The starting design was an 85-residue minibinder modelled with its β-strands lying against the helices of a TrfB transcriptional repressor protein domain-containing protein from Pseudomonadota.

Target: MRSQERYRLTEEEFTTAASTMPRVAKRNVELAREVLVNGKGLSEVGREYGVARQSVQHYRDKVYSAYLMKVMVPPSWVKQTVYAPKEMLDDFLDEVEQERVRYFSEPRD

Starting binder: QVTAEEVLRAALKFGRKIFVYLKNEILLVRFRSPDGETREILFDDVSRESVEALMRELKEALGDDIRRFPFYVSPDIIIFQIVFR

Co-folded model of the target and the binder:
């Protein structure tokens, strides 16, 4: 599998991932879009935007990590903030991780 | 050049929980850094076989220090977490 193809995202996947990153400047989001959606090389984008190849890779990785984190949340799961005894939280979170593993034990597509 | 093994070893040294996800030869490692931030690191070109070997090595090396080691392994995906005592 070629490296470029492993990182490619559809426009929809990209937009969803980037929406979780409102504090990243729009120009830096566009560096990631050029690589992830448009399939341009890191050095090519760096030359076009006047930035180091390492900066382009940094923003590619930030958006792609956000994509991976998004797809690891099963449907219908919710986010909540609570205060509780630490050991109670630790036990509950261990149970949550077992449920995450169980959800992903089945093929999806 | 930093390997996935080196990152996992560093993350285990500094974090209480490590979350690891391998898909399409891309490895995501999530951990809490010493400064309290949650960090996520990507590595490419990570073979599934090397991650399976690393999981066995970590189980052997960490043994009694592991509180939980939930994992899932399929042809396309490896997901695991290490929770320390």
């Amino acid at each position: 599998m070629r490296s470029q193809e492993r990182y490619r995202l559809t426009e929809e996947e990209f937009t969803t991932a980037a929406s979780t990153m409102p504090r990243v400047a729009k120009r830096n989001v566009e560096l990631a879009r050029e690589v992830l959606v448009n399939g341009k090389g890191l050095s090519e984008v760096g030359r076009e935007y006047g930035v180091a190849r390492q900066s382009v890779q940094h923003y590619r990785d930030k958006v792609y990590s956000a994509y991976l984190m998004k797809v690891m949340v099963p449907p219908s799961w919710v986010k909540q903030t609570v205060y509780a005894p630490k050991e109670m939280l630790d036990d509950f979170l261990d149970e949550v991780e077992q449920e995450r593993v169980r959800y992903f034990s089945e093929p999806r597509d | 050049q930093v390997t996935a093994e080196e990152v996992l070893r560093a993350a285990l040294k500094f974090g209480r929980k490590i979350f690891v996800y391998l898909k399409n030869e891309i490895l995501l490692v999530r951990f809490r850094s010493p400064d309290g931030e949650t960090r996520e690191i990507l590595f490419d070109d990570v073979s599934r076989e090397s991650v399976e070997a690393l999981m066995r090595e970590l189980k052997e090396a960490l043994g009694d220090d592991i509180r939980r080691f939930p994992f899932y392994v399929s042809p396309d995906i490896i997901i695991f977490q290490i929770v320390f005592r």

At one end of the interface, binder E25 and D45 formed salt bridges with target R6, while binder I26 and L42 rested against target Y64. In the middle, binder Y21 and L28 covered a hydrophobic patch formed by target L68, M69 and M72. Elsewhere, binder R67 paired with target D91 and D94, and binder Y72 met target F104. All structures and outcomes were computed rather than measured, with each change judged by its predicted interface. Each mutant was made from, and compared with, the best design so far, called the template.

The mutant carrying L28R and E40A came out behind in the prediction. Binder L28 had touched target L68 and M69, and binder E40 had also leaned on that methionine. The mutant could not be placed reliably, so its contacts were unknown. A charged arginine probably suited the hydrophobic patch poorly, although the shortened side chain at position 40 may have contributed.

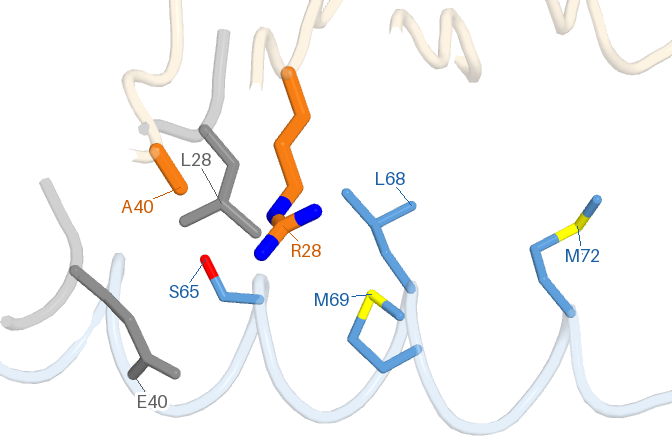
L28R and E40A near target S65, L68, M69 and M72, with old side chains in gray, new ones in orange and target residues in blue. Here and below, any dashes link polar atoms that lie close in one sampled model; the discussion ignores those that don't recur across predictions.

Combining I26L with R68A put the design behind the template. Binder I26 had nestled among target R6, Y7 and Y64, and binder R68 had lain along target D94 and Q98. No dependable pose emerged. Leucine branches differently from isoleucine and alanine lacks arginine's reach, so either change could have loosened the fit.

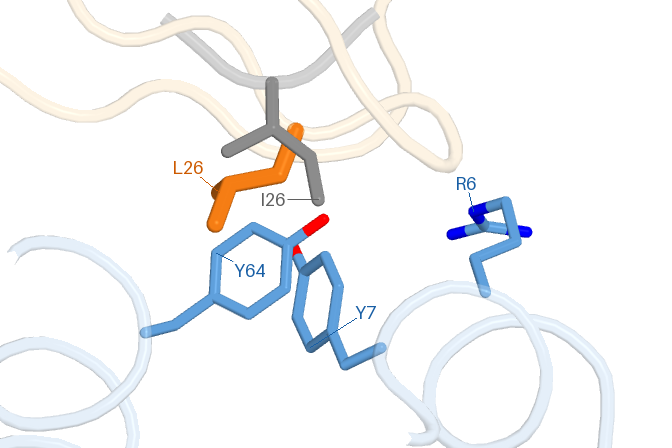
I26L beside target R6, Y7 and Y64.

With L28H and R67Y, the design fell behind in the prediction, and its placement was uncertain. Histidine brought a polar ring to the site facing target L68 and M69, while tyrosine could not reproduce the salt bridges to target D91 and D94. Both were plausible costs.

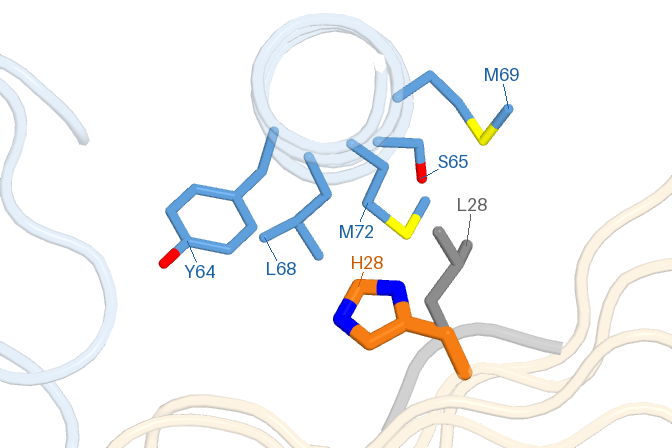
L28H, laid onto the template's pose, near target Y64, S65, L68, M69 and M72.

The triple mutant N24T, E40H and R68K also came out behind. In the template, binder N24 had hydrogen-bonded to the backbone of target R6, binder E40 had met target M69, and binder R68 had met target D94 and Q98. Lysine preserved the positive charge, but without a trustworthy pose there was no telling which contacts survived.

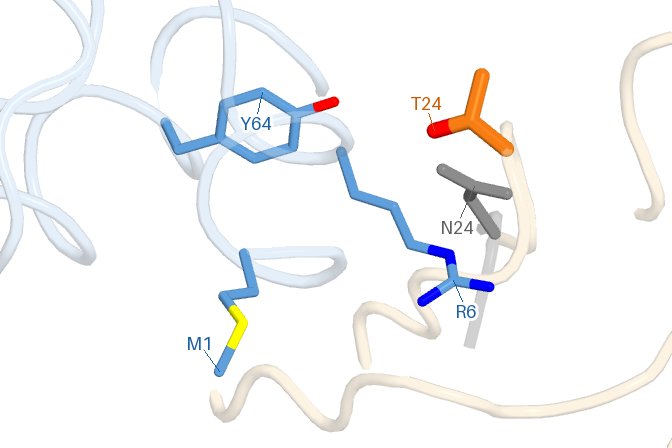
N24T near target M1, R6 and Y64.

S74V and Q81Y together came out ahead in the prediction. Binder Q81 had rested against target E97; the tyrosine kept that contact and also reached target D94, donating a hydrogen bond. Binder position 74 had no lasting contact before or after, and binder I79 lost touch with target F104. The tyrosine seemed the likelier contributor, though it was not tested alone. Both changes entered the template.

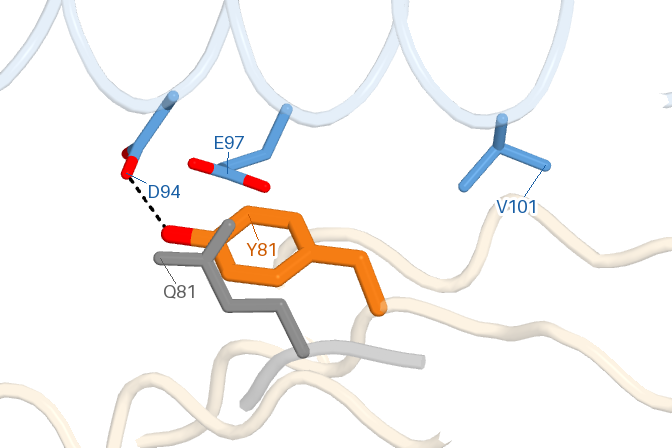
Q81Y beside target D94, E97 and V101.

The single change P75E left the design behind this new template. Neither side chain at this binder loop position engaged the target steadily, yet contacts vanished elsewhere: binder F19 with target M72, binder R68 with target D94, and binder P70 with target Q98. Proline restricts the backbone, so it may have helped hold the neighbouring strands in position.

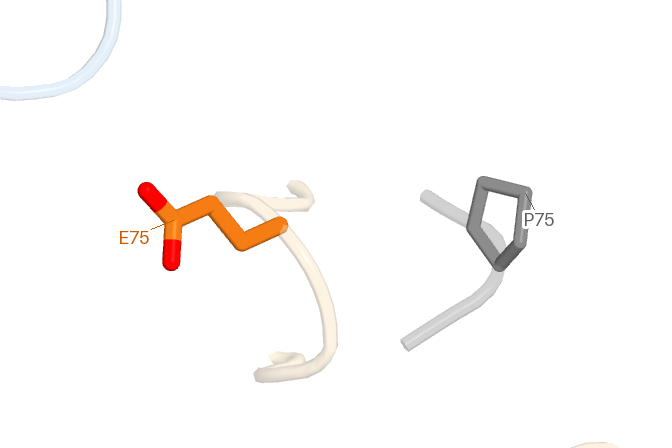
P75E, with the template laid onto the mutant's pose and no target residue close enough to draw.

The prediction placed the L28V, R32L and L42I mutant far behind, with no reliable pose. Binder L28 had contacted target L68, binder R32 had formed a salt bridge with target E97, and binder L42 had lain against target D61 and Y64. Losing the charge may have hurt, as may replacing leucines with β-branched residues, which carry their bulk nearer the backbone.

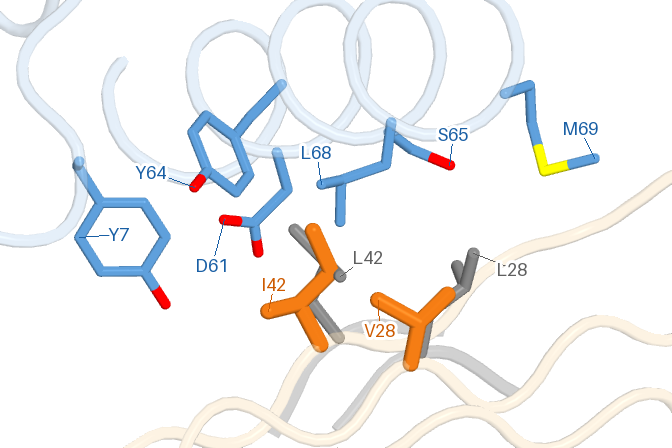
L42I and L28V near target Y7, D61, Y64, S65, L68 and M69.

A mutant with I26E, Y72S and Y81L finished far behind as well, and could not be positioned with confidence. Glutamate put a charge where isoleucine had met target R6, Y7 and Y64. Serine removed the ring that had lain against target F104 and S105, and leucine had no hydroxyl to offer target D94. Any of these could have contributed.

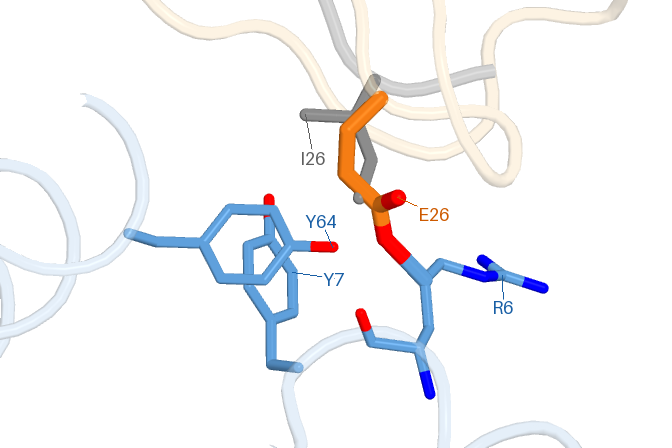
I26E beside target R6, Y7 and Y64.

P70N, I79Y and V83L moved the design ahead in the prediction. Whereas binder I79 had touched target V101, the tyrosine lay against target M72 and R100 and hydrogen-bonded to target E97. A ring tipped with a hydroxyl appeared well suited to this mixed surface. Binder N70 only grazed target E97, giving up the proline's contacts with target Q98 and V101, and binder L83 brushed target D90 and D94, where valine had brushed only the latter.

The whole binder also shifted. Its Y21 gained target M69 and its K23 reached target Y67 and L68, while its K17 lost a salt bridge to target D94 and its F19 left target M72 and R100. No single change could take the credit, and all three were carried forward.

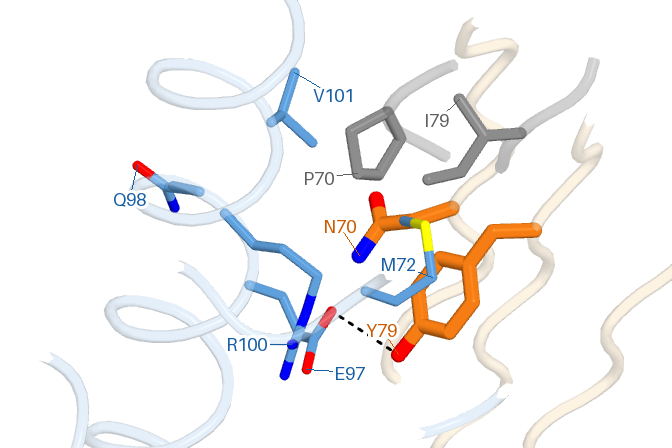
I79Y and P70N among target M72, E97, Q98, R100 and V101.

The mutant bearing K17R, F71S and F80Y came out ahead and became the template. Binder R17 retained the lysine's contact with target L93 and added a salt bridge to target D90, perhaps through its longer reach. Binder positions 71 and 80 had no persistent target contact in either form, but indirect contributions remained possible.

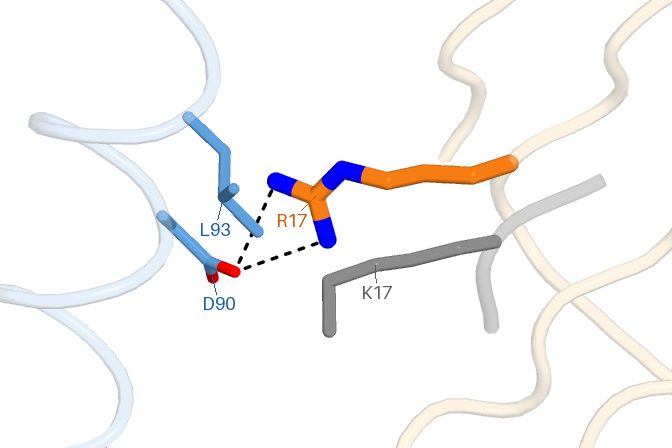
K17R beside target D90 and L93.

Pairing K23I with I77F sent the design far behind in the prediction. Binder I23 still touched target L68 but lost the lysine's hydrogen bond and packing with target Y67. At binder position 77, phenylalanine kept target M72 while exchanging target V71 for F104. Binder Y21 also parted from target L68, and binder V74 from target F104. The lost polar contact, the larger ring or both may have unsettled the middle of the interface.

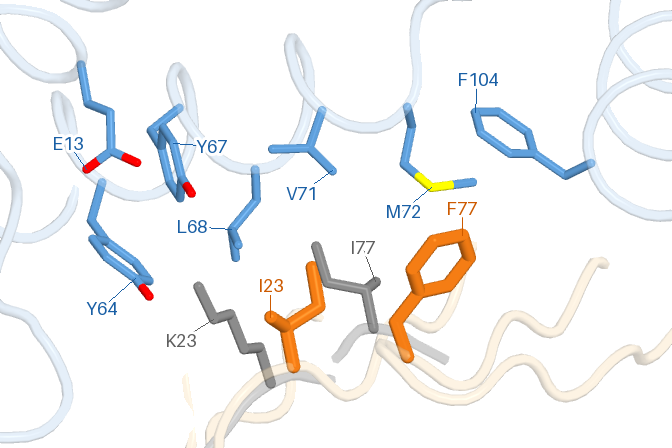
K23I and I77F near target Y67, L68, V71, M72 and F104.

E40Q with I77L came out ahead, and both changes were kept. Binder Q40 only skimmed target S65 and M69, where glutamate had rested on the methionine, and binder L77 held target M72 but released V71. Binder N70 gained a hydrogen bond to the backbone of target E97, whereas binder K23 lost its bond to target Y67 and binder V74 left target F104. These mixed exchanges did not clearly explain the gain.

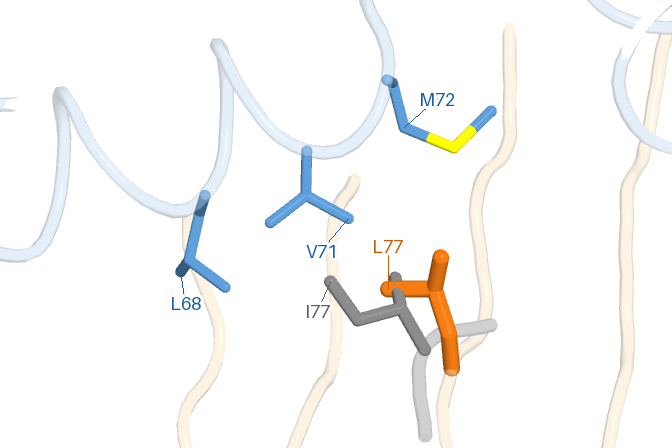
I77L beside target L68, V71 and M72.

Introducing D44I, Y79P and L83Y dropped the design far behind and left its pose unresolved. Binder D44 had contacted target Y7, and binder L83 had lightly touched target D90 and D94. Binder Y79 had lain against target M72 and R100, hydrogen-bonding to target E97 and R100. Proline could not supply those bonds and tends to disrupt strands, making it the leading suspect, though an unproven one.

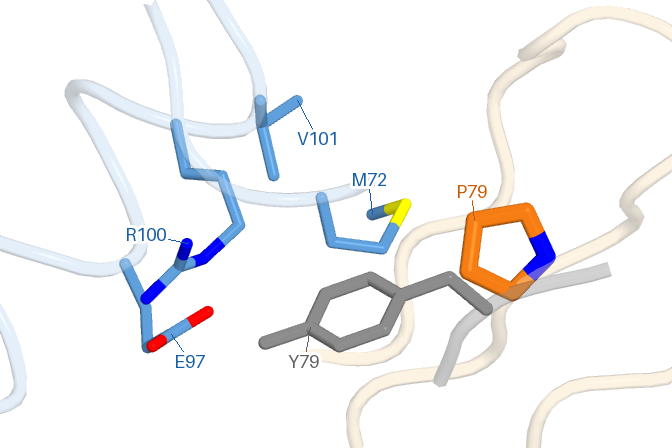
Y79P near target M72, E97, R100 and V101.

On its own, F43L came out ahead in the prediction and was adopted. Binder position 43 made no consistent target contact with either side chain, and binder L28 lost its contact with target M69. The contacts offered no explanation; an adjustment within the binder's fold was one possibility.

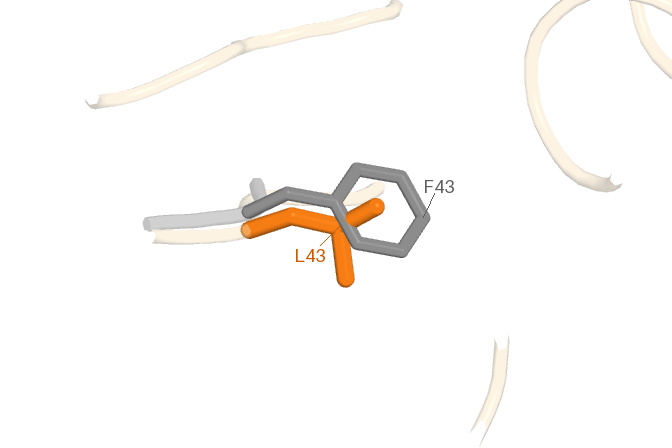
F43L, with no target residue close enough to draw.

The combination of K23V, I26F and L42F landed far behind the template. Binder V23 kept target L68 but lost Y67. Binder F26 retained the isoleucine's partners, and binder F42 added target L68 to D61 and Y64. Elsewhere the binder gained contacts with target M69, V71 and E97, while its D44 lost target Y7. Added contacts thus did not ensure a better prediction, perhaps because the rings fitted awkwardly or the lysine was missed.

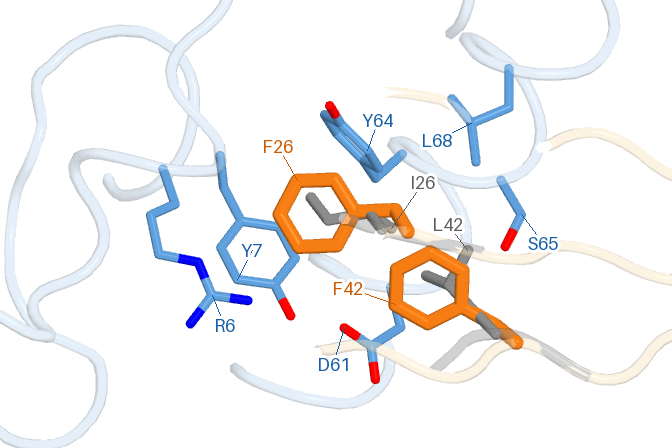
L42F and I26F near target R6, Y7, D61, Y64, S65 and L68.

F19N with L77V came out about level with the template, which was retained. Binder F19 had only grazed target E97, and asparagine found no regular partner. Binder V77 lightly touched target V71 and M72 in place of leucine's fuller contact with the methionine. Both sites seemed to tolerate smaller residues, unless opposing effects cancelled.

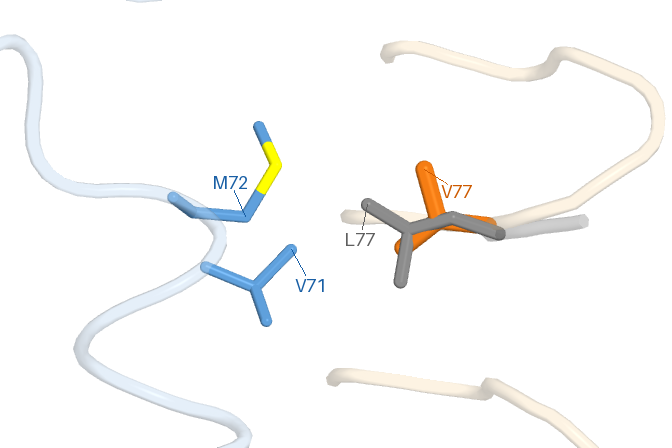
L77V beside target V71 and M72.

The best design overall was therefore the template produced by F43L, which also carried K17R, E40Q, P70N, F71S, S74V, I77L, I79Y, F80Y, Q81Y and V83L. It came out far ahead of the starting design, with a confidently predicted interface.

Final binder: QVTAEEVLRAALKFGRRIFVYLKNEILLVRFRSPDGETRQILLDDVSRESVEALMRELKEALGDDIRRFNSYVVPDLIYYYILFR

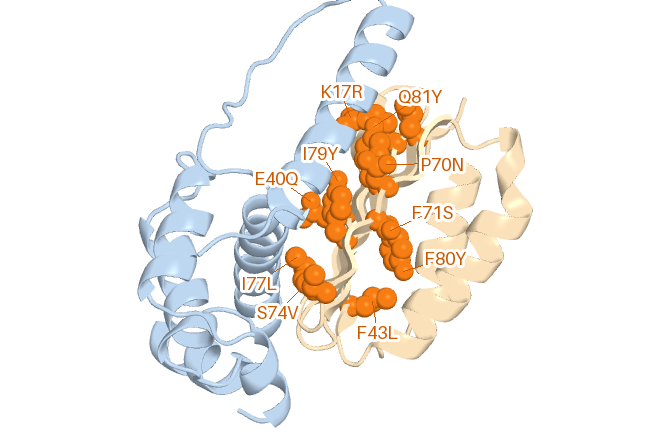
The whole final complex, with the target in pale blue, the binder in pale orange and side chains that differ from the start as orange spheres.

Against this target, the predictions favored a hydrophobic centre flanked by complementary charges. Binder I26 and L42 lay against target Y64, while binder Y21, L28 and L77 covered the patch of target L68, M69 and M72, with the long side chain of binder K23 reaching target Y67. Binder tyrosines 72, 79 and 81 lined the target helix from E97 to F104, where rings able to hydrogen-bond appeared useful. Acidic binder E25 and D45 matched target R6, and binder arginines 16, 67 and 68 matched target D90, D91 and D94.

The predictions disfavored mutants that altered the shape or polarity of binder I26, L28 or L42, replaced binder K23 with a branched hydrophobic residue, removed the binder's interface arginines or put proline at its position 79. Those changes all came in combinations, so each warning remained tentative. The only isolated preferences, keeping binder P75 and choosing leucine at binder position 43, concerned residues without steady target contacts, suggesting that the scaffold supporting the interface mattered too.